# Changes to a minibinder against an archaeal winged helix-turn-helix protein

The target was an ArnR1-like winged helix-turn-helix domain-containing protein from Archaea.

Target sequence: MSDIGIVLSNPLRAKIFKAICEGEDPENVAKRARIPTLLLKREIDFLIEKGIIELSDNRYVPTEKGRKIYESIEW

Starting binder sequence: HLSEKEFFKKMDEIMETVQKQRPKDFVEAFLNALFDELGINDFTDKQLDLLNEFEDELEKASEKERKKVAKKYLKKIFFDENQ

Modelled complex:
Amino acid sequence: MSDIGIVLSNPLRAKIFKAICEGEDPENVAKRARIPTLLLKREIDFLIEKGIIELSDNRYVPTEKGRKIYESIEW
Amino acid sequence: HLSEKEFFKKMDEIMETVQKQRPKDFVEAFLNALFDELGINDFTDKQLDLLNEFEDELEKASEKERKKVAKKYLKKIFFDENQ
Repeated sequence: MSDIGIVLSNPLRAKIFKAICEGEDPENVAKRARIPTLLLKREIDFLIEKGIIELSDNRYVPTEKGRKIYESIEW
Repeated sequence: HLSEKEFFKKMDEIMETVQKQRPKDFVEAFLNALFDELGINDFTDKQLDLLNEFEDELEKASEKERKKVAKKYLKKIFFDENQ
């Protein structure tokens, strides 16, 4: 499964990833979408493991790989 | 794809295993193990609401009541019609 497919195949992952790439705190999107804290943590950990996002200065930001994925998706 | 009977047999096994590990956060440990074992990672809005409620109720539950709470909510989330 492609990197784009990995993100888009899970609707929660897609929402969380989109928010991070757009500079939003993922806690805000989780509150808005009623995403359980456990699931938010699971998806963030997954995106870090895949090298798609990273923690920088206590903020989740996309990596170079993540930016390329984001730019490839027609949102 | 597990039948309801197979699902709850696996749920019971996972809960027993996680309880023996004496984790700091039982709810987190149990739900992570359950979702990992069963490959569950996609939810409707109604399932998300029920999962939020489940987490809250499971956190309140004594060790004695955990299995009952889990059976109630997981049946609603995954085996009740048209959620």

All structures were predicted, and each outcome came from comparing modelled interfaces rather than from measurement.

## Asn32Glu + Glu55Arg

In the starting binder, the first baseline, Asn32 lay against target Arg42 and hydrogen-bonded to it, while Glu55 grazed target Pro36, Thr37 and Leu38. With Asn32Glu + Glu55Arg, predicted affinity fell sharply. The binder could not be placed reliably, so no contacts explained the loss.

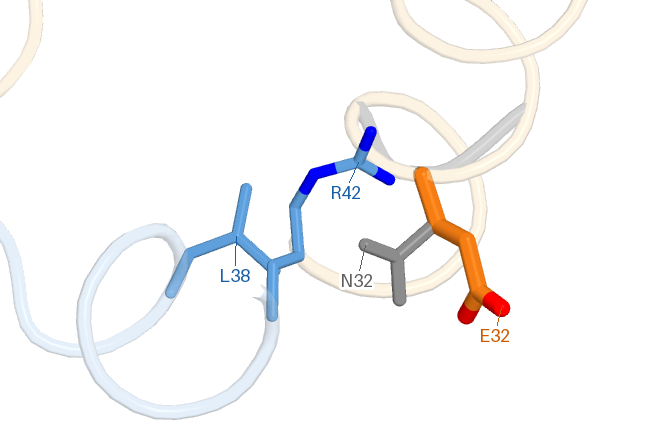
Asn32Glu, laid onto the earlier pose, with the old side chain gray, the new one orange, and target Leu38 and Arg42 blue. The close-ups each come from a single predicted structure, whose polar contacts are dashed; the text follows the consensus of the predictions, so the two can differ.

## Asn52Leu

Binder Asn52, in helix 3, hydrogen-bonded to the backbone of target Arg34 and rested on target Pro36. Asn52Leu left predicted binding essentially unchanged and was not kept. Leucine touched both residues, while binder Asp49 lost its packing against Arg34. Added nonpolar contact may have offset the missing hydrogen bond.

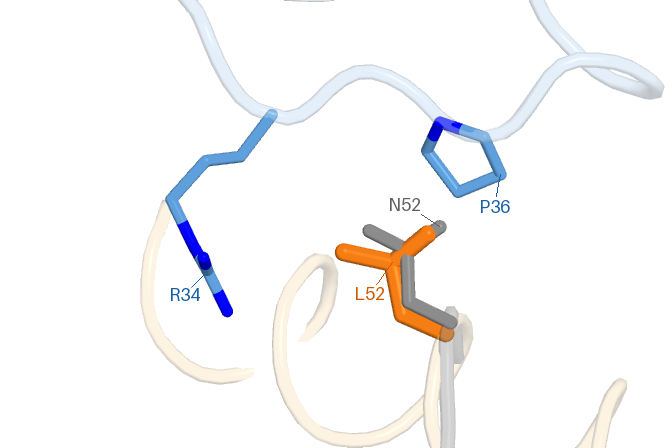
Asn52Leu beside target Arg34 and Pro36.

## Asp36Ser + Asp42Asn

These changes neutralized binder Asp36, which formed a salt bridge with target Arg42, and binder Asp42, a loop residue lying against target Pro11. Predicted binding was reduced. No dependable pose emerged, although losing the salt bridge was a plausible cause.

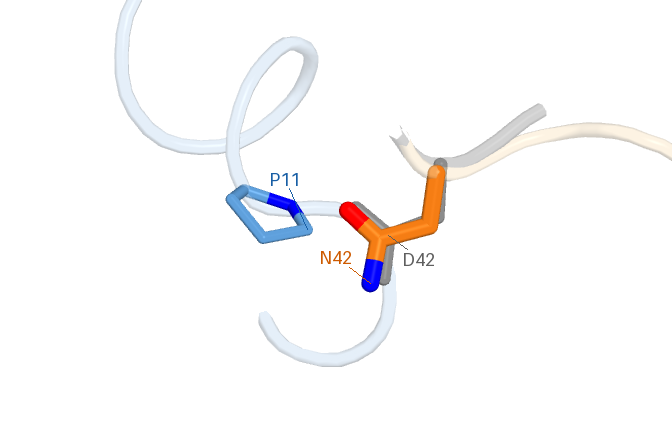
Asp42Asn near target Pro11.

## Asn32Ser + Leu48Phe

This design shortened binder Asn32, a partner of target Arg42, and enlarged binder Leu48, which sat against target Leu12 and Pro36. The pair was computed to be strongly unfavorable. The new arrangement was uncertain, but the aromatic ring may have crowded a site suited to leucine, or serine may have fallen short of the arginine.

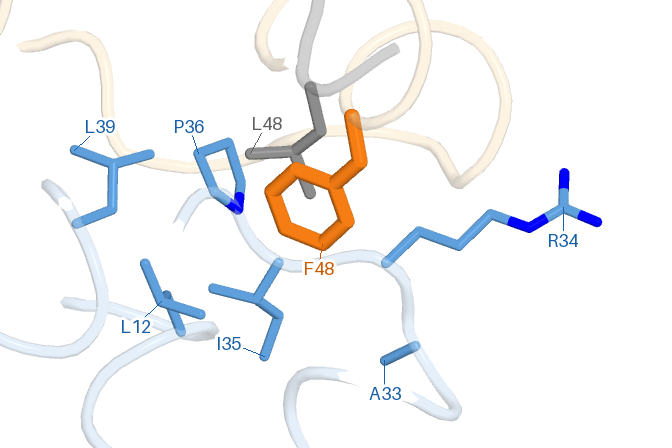
Leu48Phe among target Leu12, Ala33, Arg34, Ile35, Pro36 and Leu39.

## Glu28Lys + Asp36Asn

Two acids in binder helix 2 were replaced: Glu28, which touched target Leu38 and paired with target Lys41, and Asp36, which paired with target Arg42. Predicted affinity dropped steeply. No reliable contacts could be read, but removing both negative charges and adding a positive one probably suited this basic patch poorly.

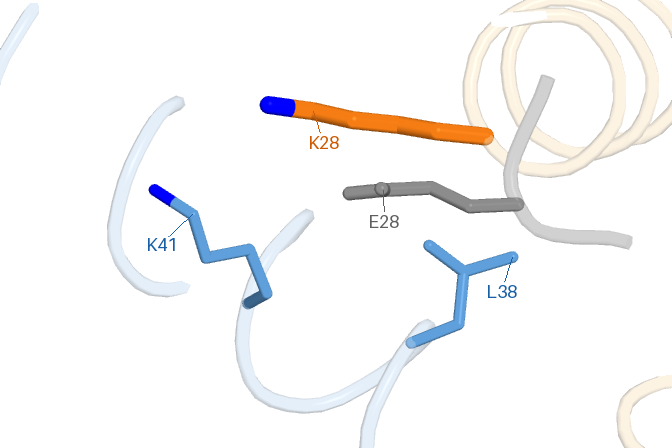
Glu28Lys with target Leu38 and Lys41.

## Asp49Gln + Glu55Ala

In binder helix 3, Asp49 formed a salt bridge with target Arg34, and Glu55 brushed target Pro36 through Leu38. Asp49Gln + Glu55Ala greatly reduced predicted binding. With the pose unresolved, the cost of losing the ion pair could not be separated from that of shortening residue 55.

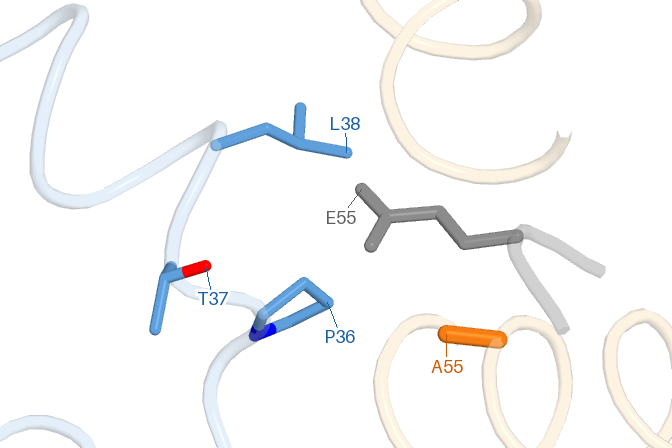
Glu55Ala facing target Pro36, Thr37 and Leu38.

## Asp36Leu + Asn52Val

Nonpolar side chains replaced binder Asp36, the charge partner of target Arg42, and binder Asn52, which bonded to the backbone of target Arg34. The result was a large fall in predicted affinity and no trustworthy pose. Neither replacement could hydrogen-bond through its side chain, and valine may also have weakened helix 3.

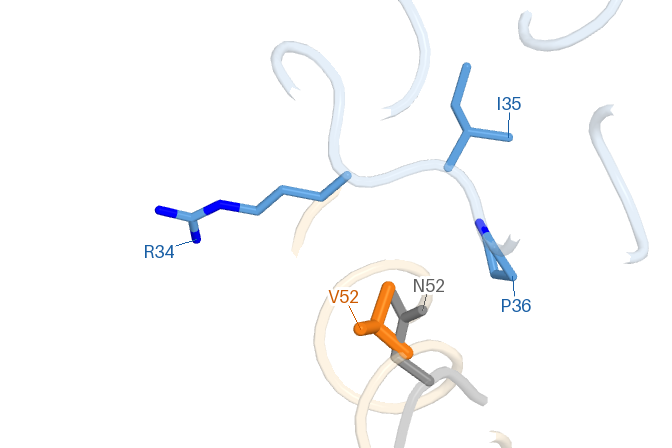
Asn52Val beside target Arg34, Ile35 and Pro36.

## Phe43Gln + Leu51Arg

The binder's loop residue Phe43 rested on target Leu39, and its Leu51 lightly touched target Pro36 and Leu39. Phe43Gln + Leu51Arg was computed to be highly unfavorable. The complex was too uncertain to interpret, though polar and charged groups were probably a poor match for this hydrophobic surface.

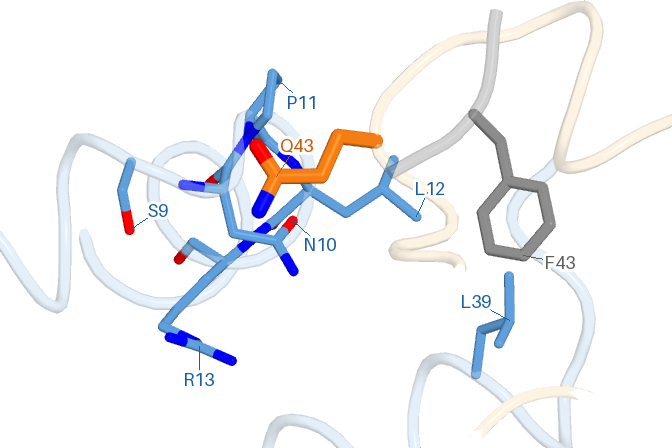
Phe43Gln, laid onto the earlier pose, with target Ser9 through Arg13 and Leu39.

## Glu28Gln

This change removed the charge from binder Glu28, which touched target Leu38 and formed a salt bridge with target Lys41. Predicted binding stayed about the same, and the baseline was retained. Glutamine lay against Lys41 without the ion pair, suggesting that this salt bridge contributed little.

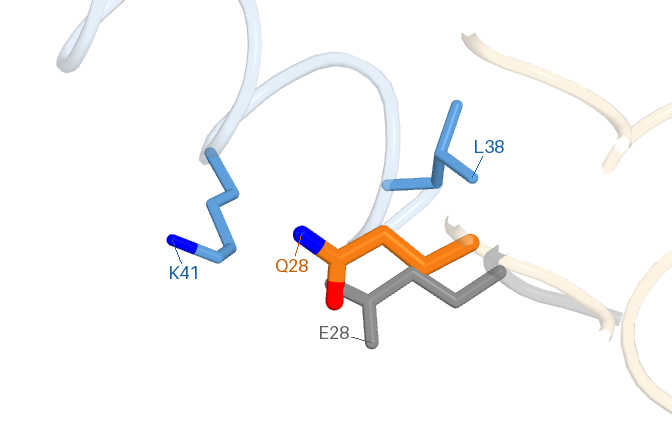
Glu28Gln with target Leu38 and Lys41.

## Asn32Leu + Asp49Glu

Binder Asn32 hydrogen-bonded to target Arg42, and binder Asp49 paired with target Arg34. Making the first nonpolar and lengthening the second lowered predicted affinity. The binder's placement was unclear; either the lost amide or an altered salt-bridge geometry could have been responsible.

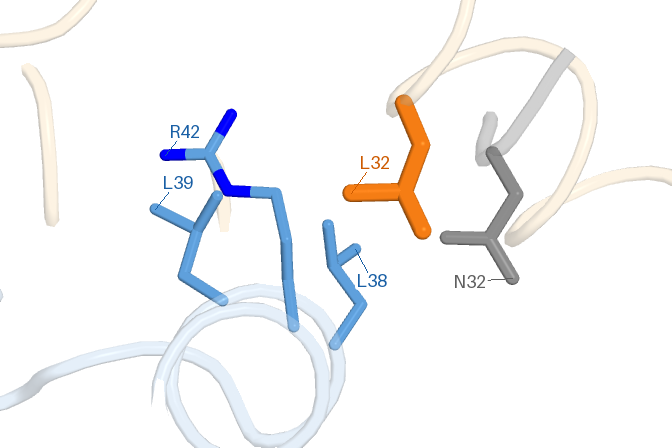
Asn32Leu near target Leu38, Leu39 and Arg42.

## Asp36Lys + Leu48Val

This design reversed the charge of binder Asp36, opposite target Arg42, and trimmed binder Leu48, which contacted target Leu12 and Pro36. Predicted binding was severely reduced. In the absence of a credible pose, charge repulsion and looser hydrophobic packing were both reasonable inferences.

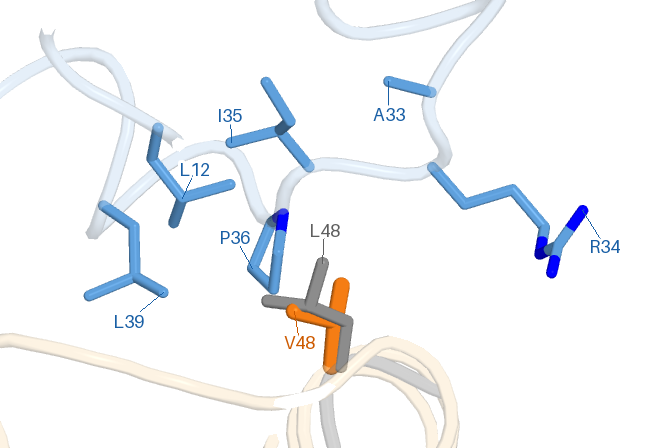
Leu48Val, laid onto the earlier pose, with target Leu12, Ala33 through Pro36, and Leu39.

## Leu48Gly + Asp49Asn

Here binder Leu48 lost the side chain that met target Leu12 and Pro36, and binder Asp49 lost the charge that paired with target Arg34. Predicted affinity fell far below the baseline. The contacts could not be established, but glycine probably left a gap at the interface and may have destabilized the helix.

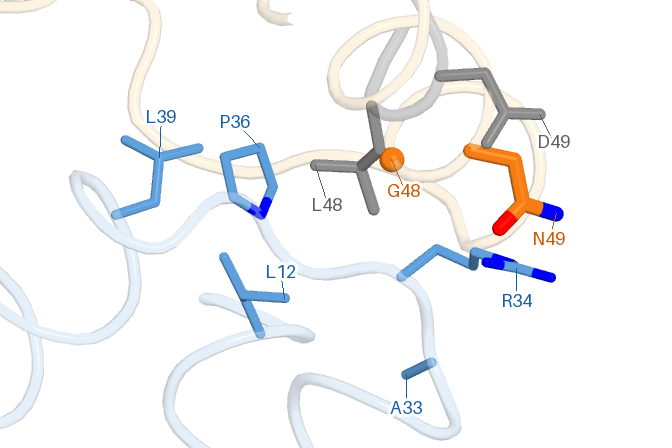
Leu48Gly + Asp49Asn with target Leu12, Ala33, Arg34, Pro36 and Leu39.

## Glu28Leu + Phe43Val

Binder Glu28 contacted target Leu38 and Lys41, while binder Phe43 lay on target Leu39. Glu28Leu + Phe43Val made little difference to predicted binding and was not carried forward.

Leu28 settled against target Thr37 and Leu38, whereas Val43 scarcely reached Leu39. Binder Glu55 gained packing on target Pro36 and Thr37 and a hydrogen bond to the Thr37 backbone. Meanwhile, binder Asp42 and Asp49 lost their hold on target Pro11 and Arg34, respectively. Gains and losses apparently balanced.

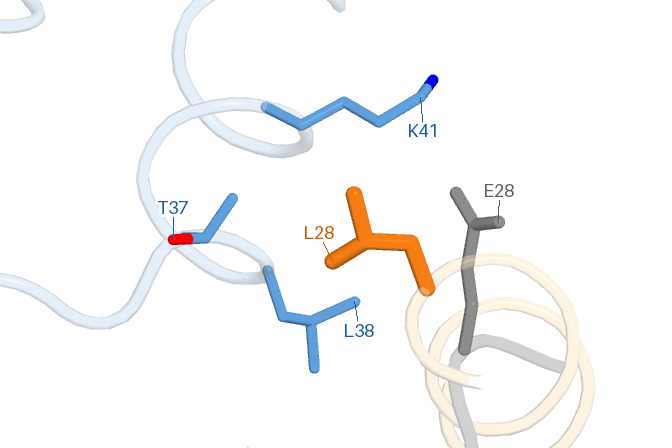
Glu28Leu beside target Thr37, Leu38 and Lys41.

## Phe30His

Binder Phe30, in helix 2, had no consistent contact with the target. Phe30His improved predicted binding and became the baseline.

Histidine made no steady contact either, but the interface shifted. Binder Asn32 traded its hydrogen bond with target Arg42 for one to the backbone of target Leu38, against which it also packed. The backbone of binder Ile40 now bonded to Arg42, and binder Asp49 lost its packing on target Arg34. The benefit was probably indirect, perhaps through altered packing of the binder's helices.

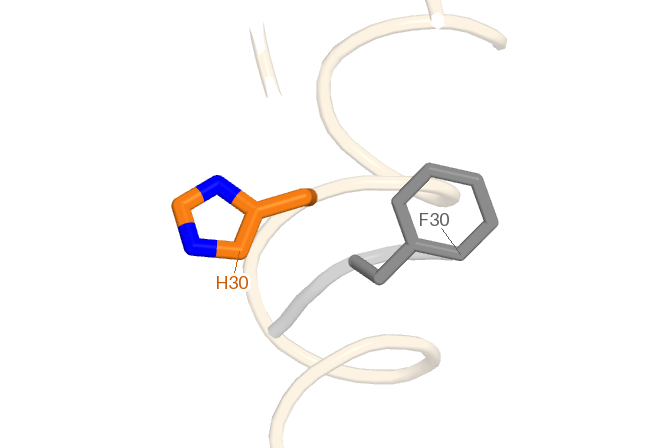
Phe30His, with the old binder laid onto the new pose and no target residue close enough to draw.

## Glu55Tyr

In the new baseline, binder Glu55 lay against target Pro36, Thr37 and Leu38 and hydrogen-bonded to the backbones of the latter two. Glu55Tyr was computed to be very unfavorable, with no reliable pose. Backbone NH groups at the start of a helix often take a compact acceptor, and the bulky tyrosine probably could not serve that role on this target helix.

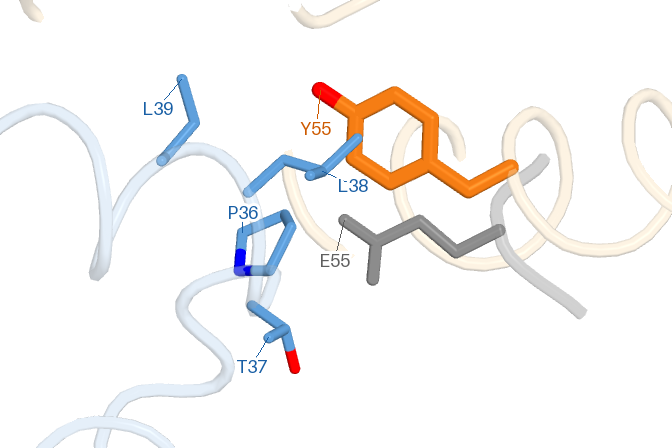
Glu55Tyr with target Pro36 through Leu39.

## Phe35Leu + Asp45Gln

Binder Phe35, in helix 2, rested on target Leu39, while Asp45, in binder helix 3, had no lasting target contact. Predicted affinity rose with Phe35Leu + Asp45Gln, and both changes joined Phe30His in the baseline.

The Leu35 backbone hydrogen-bonded to target Arg42, and Gln45 lay against target Arg34. The smaller leucine may have let Arg42 approach the main chain, and the longer glutamine may have added useful contact, but neither change was tested alone.

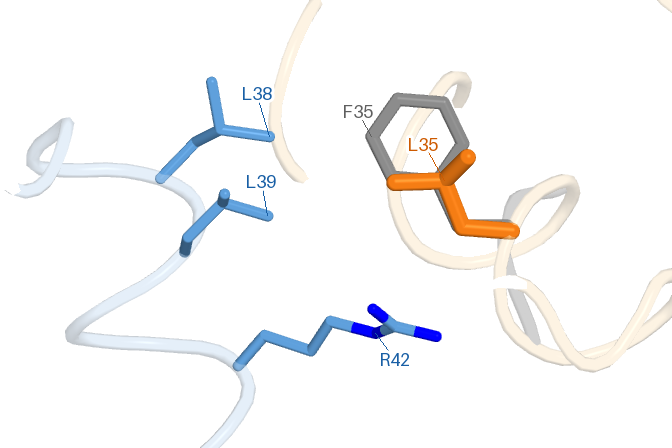
Phe35Leu near target Leu38, Leu39 and Arg42.

## Asp42Asn + Glu55Gln

Amides replaced binder Asp42, now only grazing target Pro11, and binder Glu55, which touched target Thr37 and Leu38 and bonded to their backbones. The pair was computed to be favorable and was kept.

Asn42 still only brushed Pro11. Gln55 lost the bond to the Leu38 backbone but kept the packing there, and it bonded to both the backbone and side chain of Thr37. Binder Leu51 also gained packing on target Leu39. Glutamine's ability to both donate and accept hydrogen bonds may have helped, though its effect was not isolated.

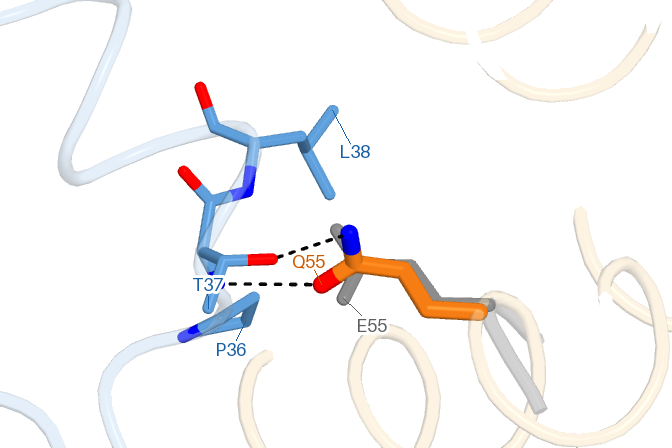
Glu55Gln facing target Pro36, Thr37 and Leu38.

## Phe30His + Phe35Leu + Asp42Asn + Asp45Gln + Glu55Gln

The best design carried these five changes, and its predicted binding was greatly improved over the start, with a confidently modelled interface.

Final binder sequence: HLSEKEFFKKMDEIMETVQKQRPKDFVEAHLNALLDELGINNFTQKQLDLLNEFQDELEKASEKERKKVAKKYLKKIFFDENQ

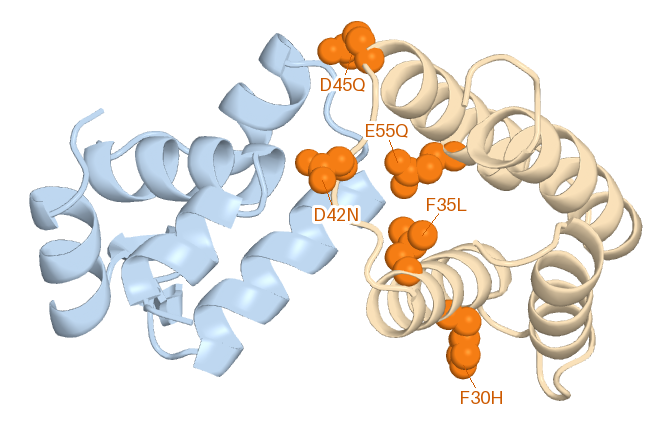
The final complex, with the target pale blue, the binder pale orange and the changed side chains as orange spheres.

## What the predictions favored

The predictions favored a hydrophobic center with polar partners around it. Binder Phe43, Leu48 and Leu51 covered the patch formed by target Leu12, Pro36 and Leu39. Target Arg42 was held by the acid of binder Asp36 and by hydrogen bonds with binder Asn41 and the Leu35 and Ile40 backbones. Target Arg34 met the acid of binder Asp49 and the amide residues Gln45 and Asn52. Amides at binder positions 32 and 55 bonded to the start of the target helix at Leu38 and Thr37, while binder His30 appeared to help indirectly.

The binder tolerated glutamine at 28 or leucine at 52, as well as Glu28Leu + Phe43Val, without predicted gain. The clearest thing to avoid was tyrosine at 55. Every design that replaced binder Asn32, Asp36, Leu48 or Asp49, or made positions 43 and 51 polar, also lost predicted affinity. Those changes all came in pairs, so the predictions favored keeping these residues without showing that each was essential.